Tuning an antibody against a Halorientalis persicus protein

The target is a DUF6908 domain-containing protein from Halorientalis persicus, possibly just one domain of it: MQFPMGTIRQILAAHGIDSIDDLEVNDPVTVSPPAFEDLTIERIGDDLVAVGHYYIQRGDQMCDPEITFKETDDRWRPVEYIHHPLGKQRFDESGLMEVQQFISSWDSRLEKQGFVRAAEQDANSGEEQS

The starting binder is an antibody Fv: VH: EVKLLESGPGLVQPSQTLSLTCTVSGFSREDERDSWVRQPPGKGLEWIAAIKADGSLEYNSALKSRLSINRDTSKSQVFLKMNSLQTEDTAIYFCTRDRHPNAFAYWGPGTMVTVSS VL: DIQMTQSPPSLSASLGDKVTITCQASQDISDELAWYQQKPGKAPRQLIRYASNRLLGTPSRFSGSGSGRDFSFSISNVASEDIASYYCLQYDDLRTFGAGTKLEIK

A model of the two together, with the target as the first chain:
């Protein structure tokens, strides 16, 4: 899997998902470490995967943030970025070059915050998926 | 692909209760906002009601006393009831779903409801 | 509930014209306003949200501006495919559509 976030690859591997094609459309993987917002990984279309943190504001689900990646020829590029606390939304189907540094630092933070360990604990606790 | 599809009675008589169903396919999450919007023939759009990600409800104040909205997440369905129908309730009724708030990002094709004696 | 006053109710334009539609809210709604296009027999399509942010597939000749209570939507270089009804929507508290503007090409 050539997904550009190594922490996400490890989370998916802990759930027995070796490629994005093993994700069912609209069947999210959620990882919930102590003290941090849940991370959700969801295939939202045949060639689209969303990775995000969400929170509820006045009854609505908000993004903090969400990045959507589009796959072409086993390569994944960010095409949408939504960050509601900062009031940002960006879309570029050819690829969002401006978010590459954020993706790299976000990936590192997710690992340090324990998302891989939480995903491994979910797998060890007898998740429904075998 | 997300699809929304409204179903309803088509023709109803005044004073009866309207019951509409919106079936959502292609989404596994039920933590988004779902809404109903109507449009009388030749007229503008009118938001009716919403059920939010946390299950809380919103209603158009002018219609609130006649409305209820609810959701069955196990069937991926959203329901609208409207009591005491009158001829001015004749409209195309749309269901919508936001993946994120404030967008009405997904619309069904609408279902025509005619209220006539 | 927040009231939205949309003007004008109809417009007649020539190809290549610039047209402007306005919406005024009865109270401050920050930038929580969207613009929709609806062609006959179709569900509406969102063109702009957050007052000025174009969505995927929205041509650059469509633009929005404003904040607070006063908002504008413009089409520069009007084309025949722009024949439609246009609606603003406030989404700050509940949801309220403007009454709509029907655009025709003369």
């Amino acid at each position: 899997m050539q997904f550009p976030m190594g922490t996400i690859r490890q989370i998916l591997a802990a759930h027995g998902i070796d490629s994005i094609d093993d994700l069912e459309v609209n069947d999210p993987v959620t990882v919930s470490p102590p003290a941090f917002e849940d991370l959700t990984i969801e295939r939202i279309g045949d060639d689209l995967v969303a990775v995000g943190h969400y929170y509820i504001q006045r009854g609505d689900q908000m993004c903090d943030p969400e990045i959507t990646f589009k796959e072409t020829d086993d390569r994944w590029r960010p095409v949408e970025y939504i960050h509601h606390p900062l009031g940002k939304q960006r879309f570029d189907e050819s690829g969002l070059m401006e978010v590459q540094q954020f993706i790299s630092s976000w990936d590192s933070r997710l690992e340090k915050q324990g998302f891989v360990r939480a995903a491994e604990q979910d797998a060890n606790s007898g998740e429904e998926q075998s | 692909e997300v699809k929304l599809l409204e179903s309803g009675p088509g023709l109803v008589q005044p004073s009866q209760t309207l019951s509409l169903t919106c079936t959502v396919s292609g989404f596994s999450r039920e933590d988004e906002r779902d809404s109903w919007v109507r449009q009388p023939p030749g007229k503008g759009l009118e938001w009716i009601a919403a059920i939010k990600a946390d299950g809380s409800l919103e209603y158009n104040s002018a219609l609130k006393s006649r409305l209820s909205i609810n959701r069955d997440t196990s069937k991926s369905q959203v329901f609208l009831k409207m009591n005491s129908l009158q001829t001015e309730d004749t409209a195309i009724y749309f269901c919508t779903r936001d993946r994120h708030p404030n967008a009405f990002a997904y619309w069904g094709p609408g279902t025509m409801v005619t209220v006539s004696s | 509930d927040i009231q939205m006053t949309q003007s004008p109710p109809s417009l007649s334009a020539s190809l290549g014209d610039k047209v402007t539609i306005t919406c005024q809210a009865s109270q401050d709604i920050s930038d929580e306003l969207a613009w929709y296009q609806q062609k006959p027999g179709k569900a509406p399509r969102q063109l702009i949200r957050y007052a000025s942010n174009r969505l995927l597939g929205t041509p650059s000749r469509f633009s929005g501006s404003g904040s607070g209570r006063d908002f504008s939507f413009s089409i520069s270089n009007v084309a025949s495919e722009d024949i439609a009804s246009y609606y603003c929507l406030q989404y700050d508290d509940l949801r309220t559509f403007g009454a709509g503007t029907k655009l025709e090409i003369k």

The site spans target strands carrying acidic Glu42 and Glu66 and aromatic Tyr54 and Phe91, along with the Arg58 to Gln61 stretch, the loop around Asn26, and His84 on a helix. Binder residues are marked heavy or light, and numbering runs sequentially along each chain.

Every structure and effect on binding here is computed rather than measured. Each trial is compared with the parent, the best design so far.

Does heavy Arg29Tyr + heavy Glu32Asp + heavy Arg99Ser help or hurt binding? Prediction: it hurts badly. In the parent, both arginines form salt bridges with target Glu42, and heavy Arg99 also pairs with target Glu66. The variant cannot be placed reliably on the target. Lost charge pairing is a likely cause, though the three mutations are not separated.

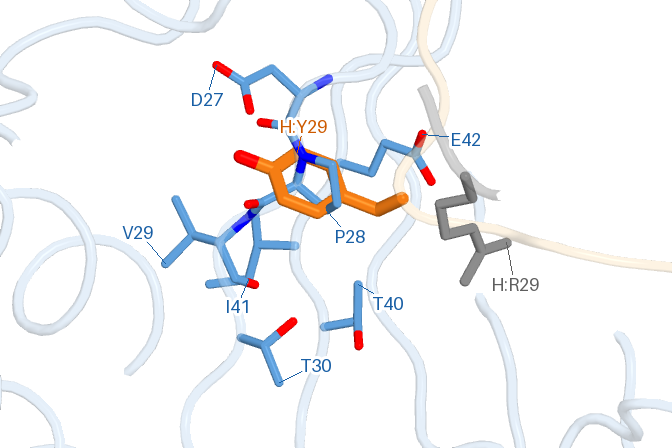
Heavy Arg29Tyr near target Pro28 and Glu42, with the old side chain gray, the new one orange and target residues blue. Here and below, any dashes link polar atoms that lie close in one sampled model; the description keeps to bonds found in a majority of the models.

Is the effect of heavy Arg33Gln + heavy Arg99Asn + light Leu56Tyr on affinity positive, negative or null? Prediction: strongly negative. No dependable pose emerges. Neutral amides cannot reproduce the arginines' salt bridges to target Asp60, Glu42 and Glu66, and the leucine resting against target Phe91 is replaced too.

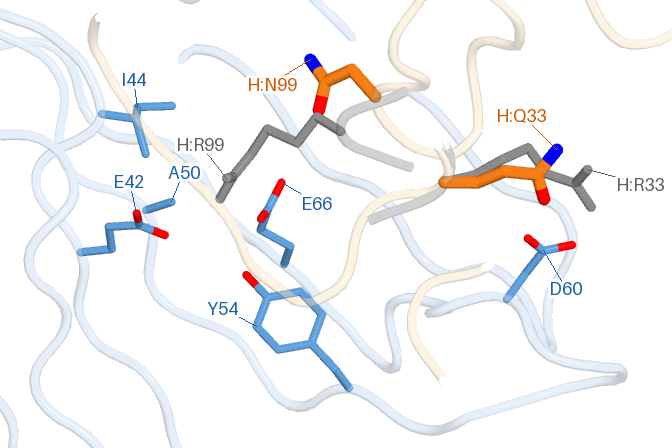
Heavy Arg99Asn + heavy Arg33Gln, with target Glu42, Asp60 and Glu66.

Is heavy Arg33Lys better than the parent, worse or the same? Prediction: far worse. Lysine keeps the positive charge, yet the pose becomes uncertain. The salt bridge to target Asp60 may need arginine's reach and its flat, hydrogen-bonding guanidinium group.

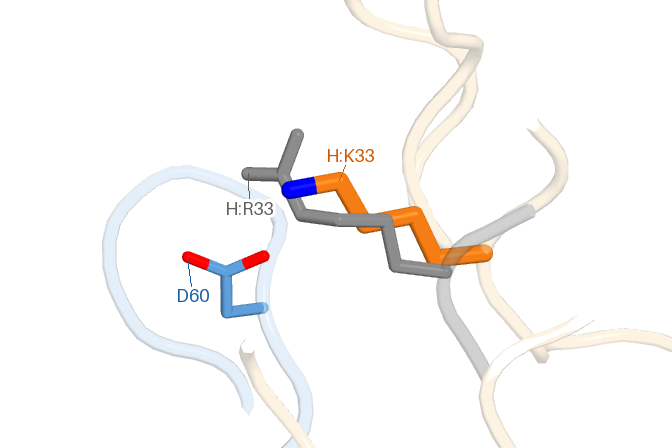
Heavy Arg33Lys beside target Asp60.

Does heavy Arg33Tyr + heavy His100Ile + light Asp92Glu help or hurt? Prediction: it hurts greatly. Besides the bridge to target Asp60, this removes a histidine that hydrogen-bonds to target Glu66 and nestles against target Tyr54, Cys63 and His84. The variant has no clear placement, and the histidine's share of the loss is unknown.

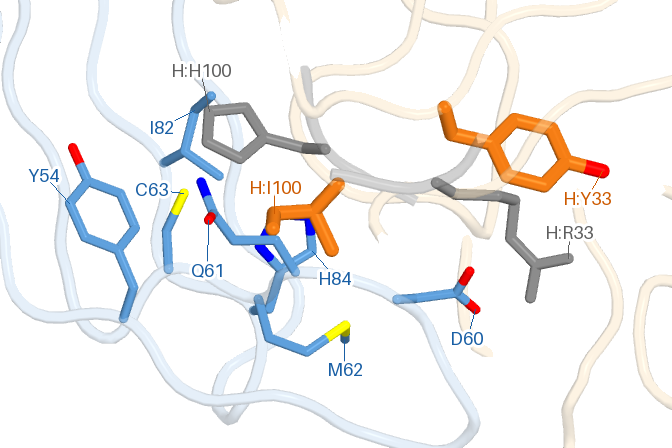
Heavy His100Ile + heavy Arg33Tyr, with target Tyr54, Asp60 and His84.

What effect does heavy Asp54Tyr have on affinity? Prediction: a large negative one. This CDR-H2 aspartate lies against target Gly59, and their backbones share a hydrogen bond. With tyrosine the pose is unresolved, suggesting that side-chain identity matters even where the backbone makes the bond.

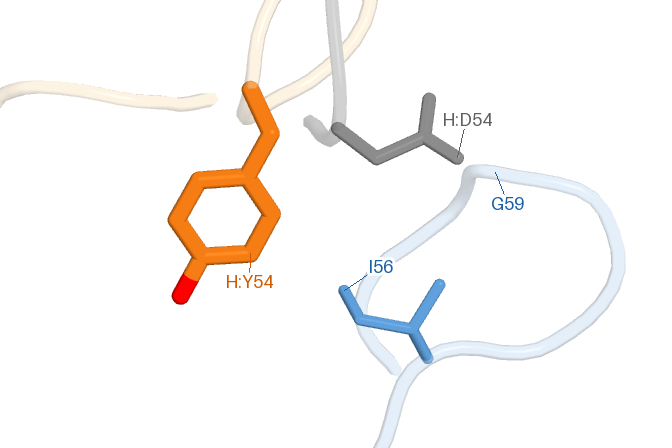
Heavy Asp54Tyr near target Ile56 and Gly59.

How does heavy Ser28Thr + heavy Asp31Glu + light Tyr50Trp compare with the parent? Prediction: about the same, so the parent stays. Heavy position 31 loses its hydrogen bond to target Gln61, while heavy position 28 still only grazes the surface. Light position 50 trades a hydrogen bond to target His84 for packing against target Gln89. Those bonds may be dispensable, or the changes may offset each other.

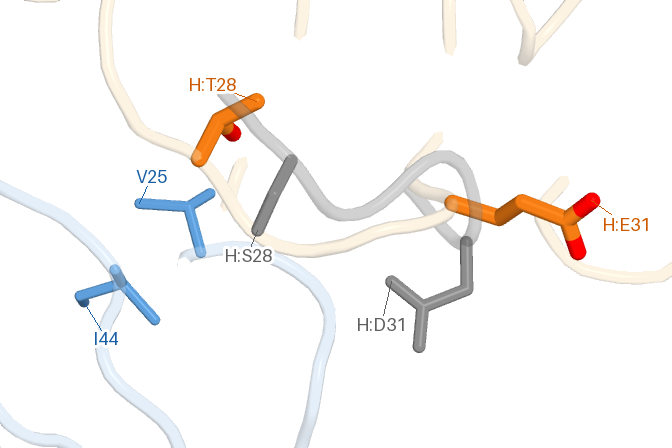
Heavy Ser28Thr + heavy Asp31Glu, with target Val25 and Ile44.

Does heavy Arg99Ile help or hurt binding? Prediction: it hurts severely. Isoleucine offers no charge to target Glu42 and Glu66, and no trustworthy pose remains. This single mutation points to the CDR-H3 arginine as an anchor on the acidic patch.

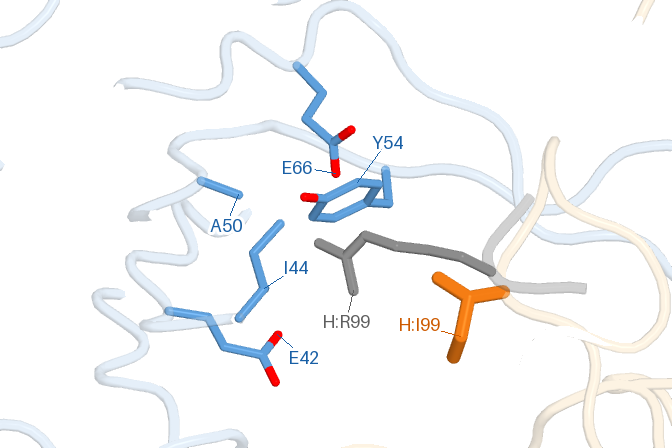
Heavy Arg99Ile with target Glu42, Ile44 and Glu66.

Is heavy Arg33Asn + heavy Ser56Tyr + light Asp92Glu positive, negative or null for affinity? Prediction: strongly negative. The original serine and aspartate only brush target Gly59 and Arg58, respectively. The variant cannot be confidently positioned, plausibly because target Asp60 again loses its arginine partner, though the other mutations may contribute.

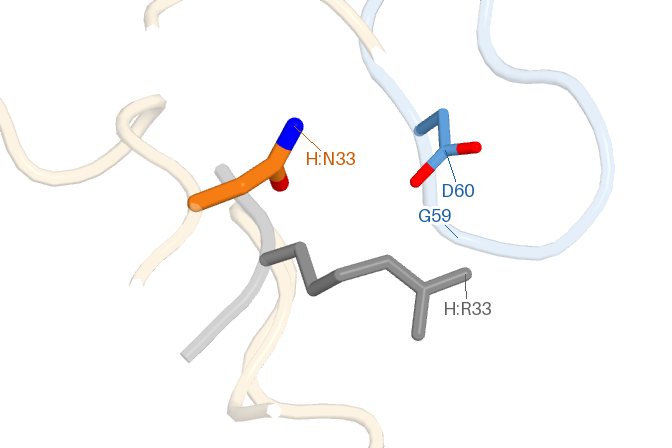
Heavy Arg33Asn beside target Gly59 and Asp60.

Is heavy Ser28Ala better, worse or the same? Prediction: about the same, and it is not kept. Alanine retains a faint contact with target Asn26, while neighboring heavy Arg29 stops packing against target Glu42. The serine hydroxyl seems to add little.

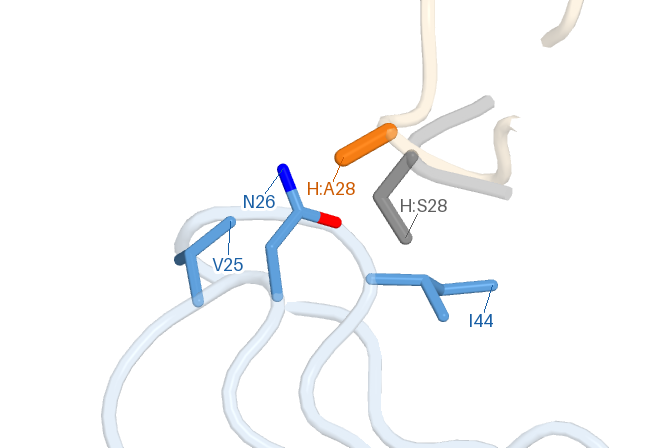
Heavy Ser28Ala with target Val25, Asn26 and Ile44.

Does heavy Ser28Ala + heavy Leu57Thr + light Arg54Pro help or hurt? Prediction: it helps, and this becomes the parent. Light Pro54 sits against target Phe91, whereas the arginine had no stable contact, and light Leu56 gains packing with target Leu48. Heavy position 57 makes no lasting contact either way, and the alanine changed little alone. Nonpolar packing by CDR-L2 is a reasonable explanation, but the proline's effect is not isolated.

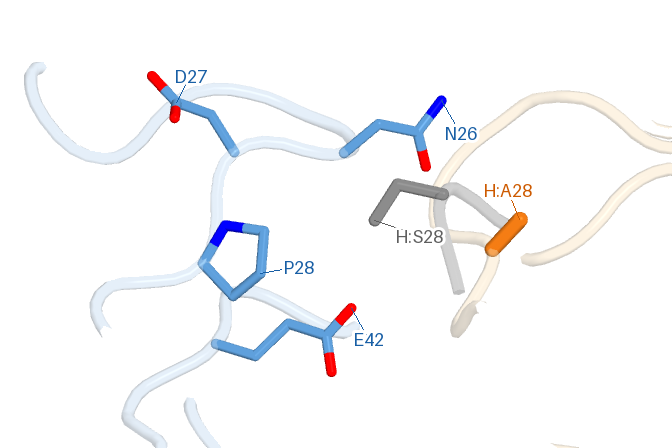
Heavy Ser28Ala with target Asn26, Asp27 and Glu42.

What is the effect of heavy Lys52Glu + light Tyr50Gln + light Leu55Tyr on affinity? Prediction: strongly negative. In the parent, heavy Lys52 hydrogen-bonds to the backbone of target Arg58 and lies along target Gly59 and Asp60. Light Tyr50 bonds to target His84 and leans on target Gln89. No reliable pose survives, perhaps through repulsion between the new glutamate and target Asp60, loss of the ring at light position 50, or both.

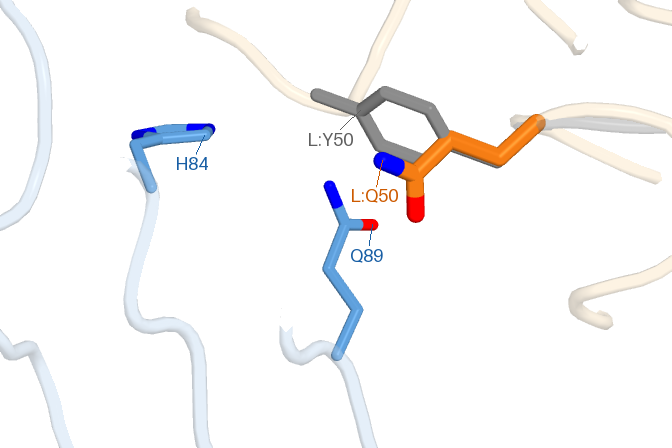
Light Tyr50Gln near target His84 and Gln89.

How does heavy Pro101Val compare with the parent? Prediction: about the same, so proline stays. Valine keeps the packing against target Met62 and exchanges target Asp60 for His84. Either small nonpolar residue appears to suit this CDR-H3 position.

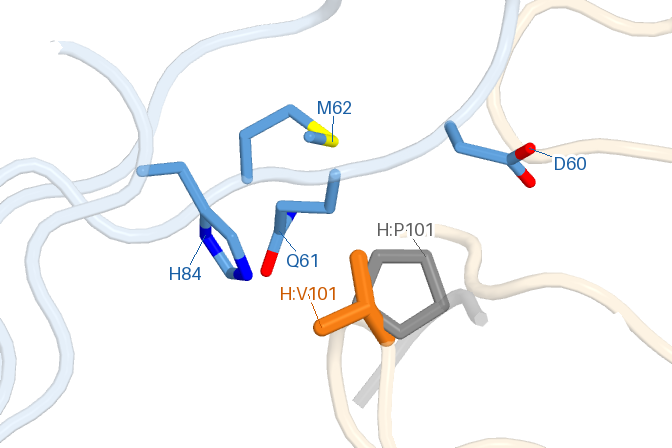
Heavy Pro101Val with target Asp60, Met62 and His84.

Does light Tyr50Thr help or hurt binding? Prediction: it hurts a great deal. The shorter threonine loses the hydrogen bond to target His84 and scarcely reaches target Gln89. Since tryptophan was tolerated in an earlier combination without that bond, a large aromatic ring may matter more than the hydroxyl.

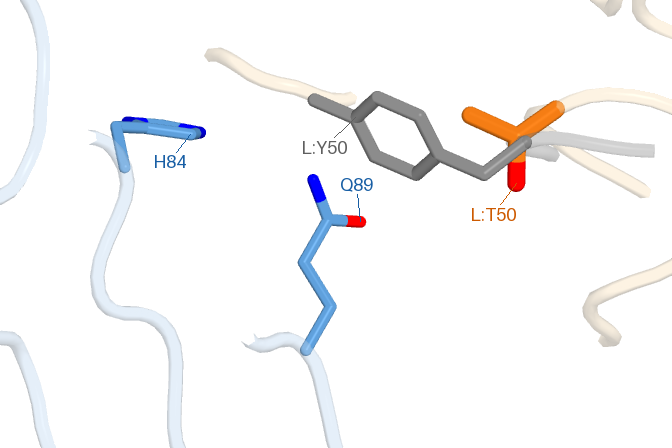
Light Tyr50Thr beside target His84 and Gln89.

Is the effect of light Asn53Asp positive, negative or null? Prediction: strongly negative. A glancing contact with target Gln89 disappears. Elsewhere, heavy Gly26 loses a hydrogen bond to target Asn26 and heavy Lys52 loses packing with target Asp60, although heavy His100 gains contacts. The added charge may be unwelcome, but these mixed changes do not clearly explain so large a drop.

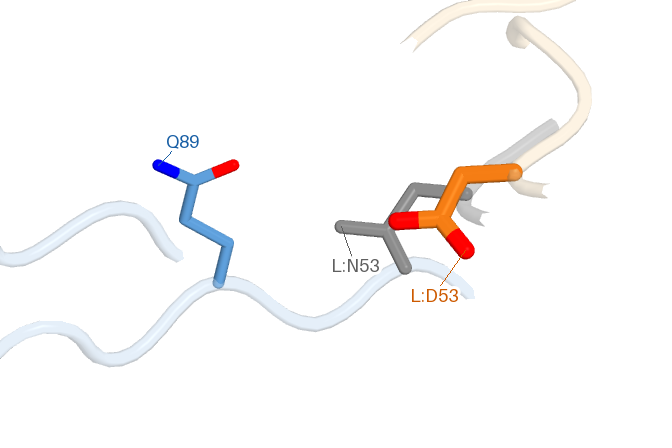
Light Asn53Asp near target Gln89.

Is heavy Asp54Ser better, worse or the same? Prediction: far worse. Small serine, like bulky tyrosine, leaves the pose uncertain, so crowding alone is an unlikely explanation. Aspartate may hold CDR-H2 in the shape that meets the backbone of target Gly59.

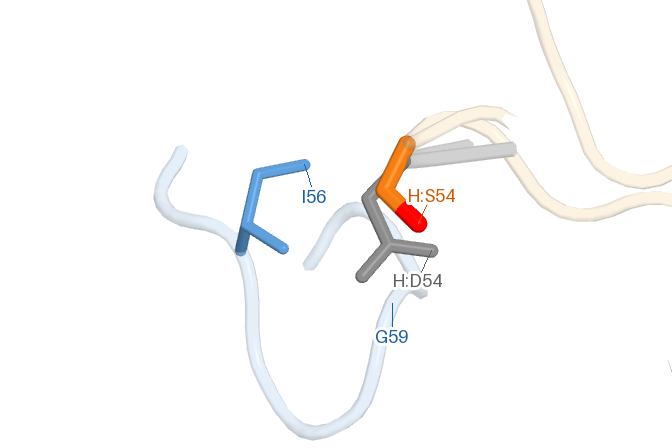
Heavy Asp54Ser with target Ile56 and Gly59.

Does heavy Glu32Tyr help or hurt? Prediction: it helps greatly, and the variant becomes the parent. The glutamate had no persistent contact, and tyrosine only skims target Glu42. However, heavy Ala28 now packs against target Asp27, and light Asn53 against target Phe91. Removing a negative charge near an acidic surface may let the antibody settle better, since the ring's own contact explains little.

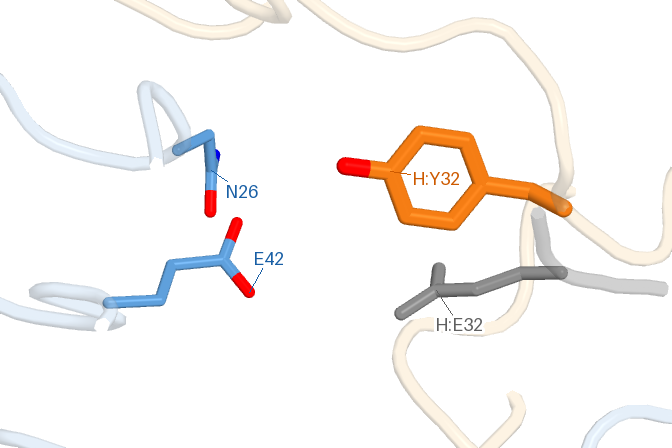
Heavy Glu32Tyr with target Asn26 and Glu42.

What effect does heavy Phe27Ile have on affinity? Prediction: a large negative one. Phenylalanine rests against target Asn26, while isoleucine finds no steady partner. The pose shifts, and although heavy Arg29 regains packing with target Glu42, heavy Ala28 loses its backbone hydrogen bond to target Asn26 and its contact with target Asp27. The ring probably helps align CDR-H1 with this target loop.

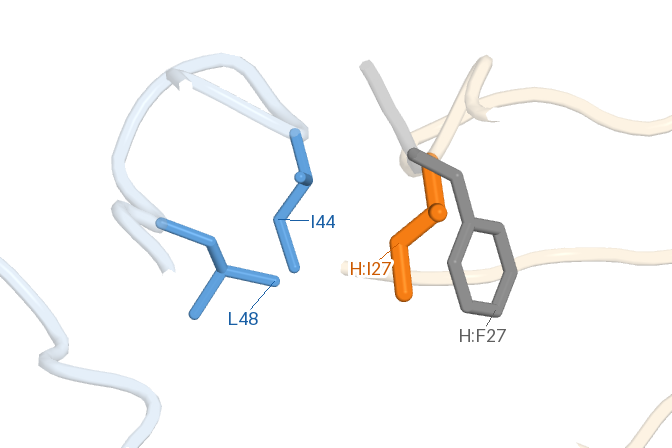
Heavy Phe27Ile with target Ile44 and Leu48, the parent overlaid on the new pose.

The best design carries heavy Ser28Ala + heavy Glu32Tyr + heavy Leu57Thr + light Arg54Pro. Its interface is modelled with confidence, and it is predicted to bind far better than the start.

Its sequence is: VH: EVKLLESGPGLVQPSQTLSLTCTVSGFAREDYRDSWVRQPPGKGLEWIAAIKADGSTEYNSALKSRLSINRDTSKSQVFLKMNSLQTEDTAIYFCTRDRHPNAFAYWGPGTMVTVSS VL: DIQMTQSPPSLSASLGDKVTITCQASQDISDELAWYQQKPGKAPRQLIRYASNPLLGTPSRFSGSGSGRDFSFSISNVASEDIASYYCLQYDDLRTFGAGTKLEIK

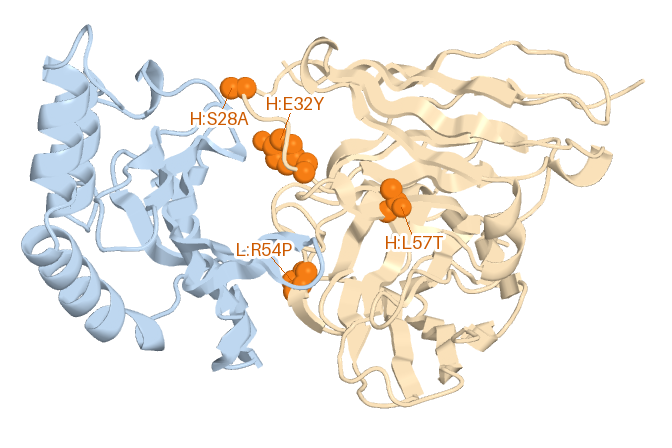
The whole final complex, with the target pale blue, the binder pale orange and side chains that differ from the start as orange spheres.

For this target, the predictions favor arginines facing its acids: heavy Arg33 at target Asp60, where even lysine falls short, and heavy Arg99 at target Glu42. They favor keeping heavy Asp54 against target Gly59, heavy Phe27 against target Asn26, and a large aromatic at light position 50. Heavy Lys52 and His100 also look worth keeping, though they were changed only in combinations.

Around that core, the predictions favor tyrosine over glutamate at heavy position 32 and, more tentatively, nonpolar packing from light Pro54 and Leu56 around target Phe91. Heavy positions 28 and 101 tolerate modest swaps. The changes to avoid are replacing the anchoring arginines or heavy Asp54, trading the contacting aromatic rings for smaller side chains, and putting aspartate at light position 53.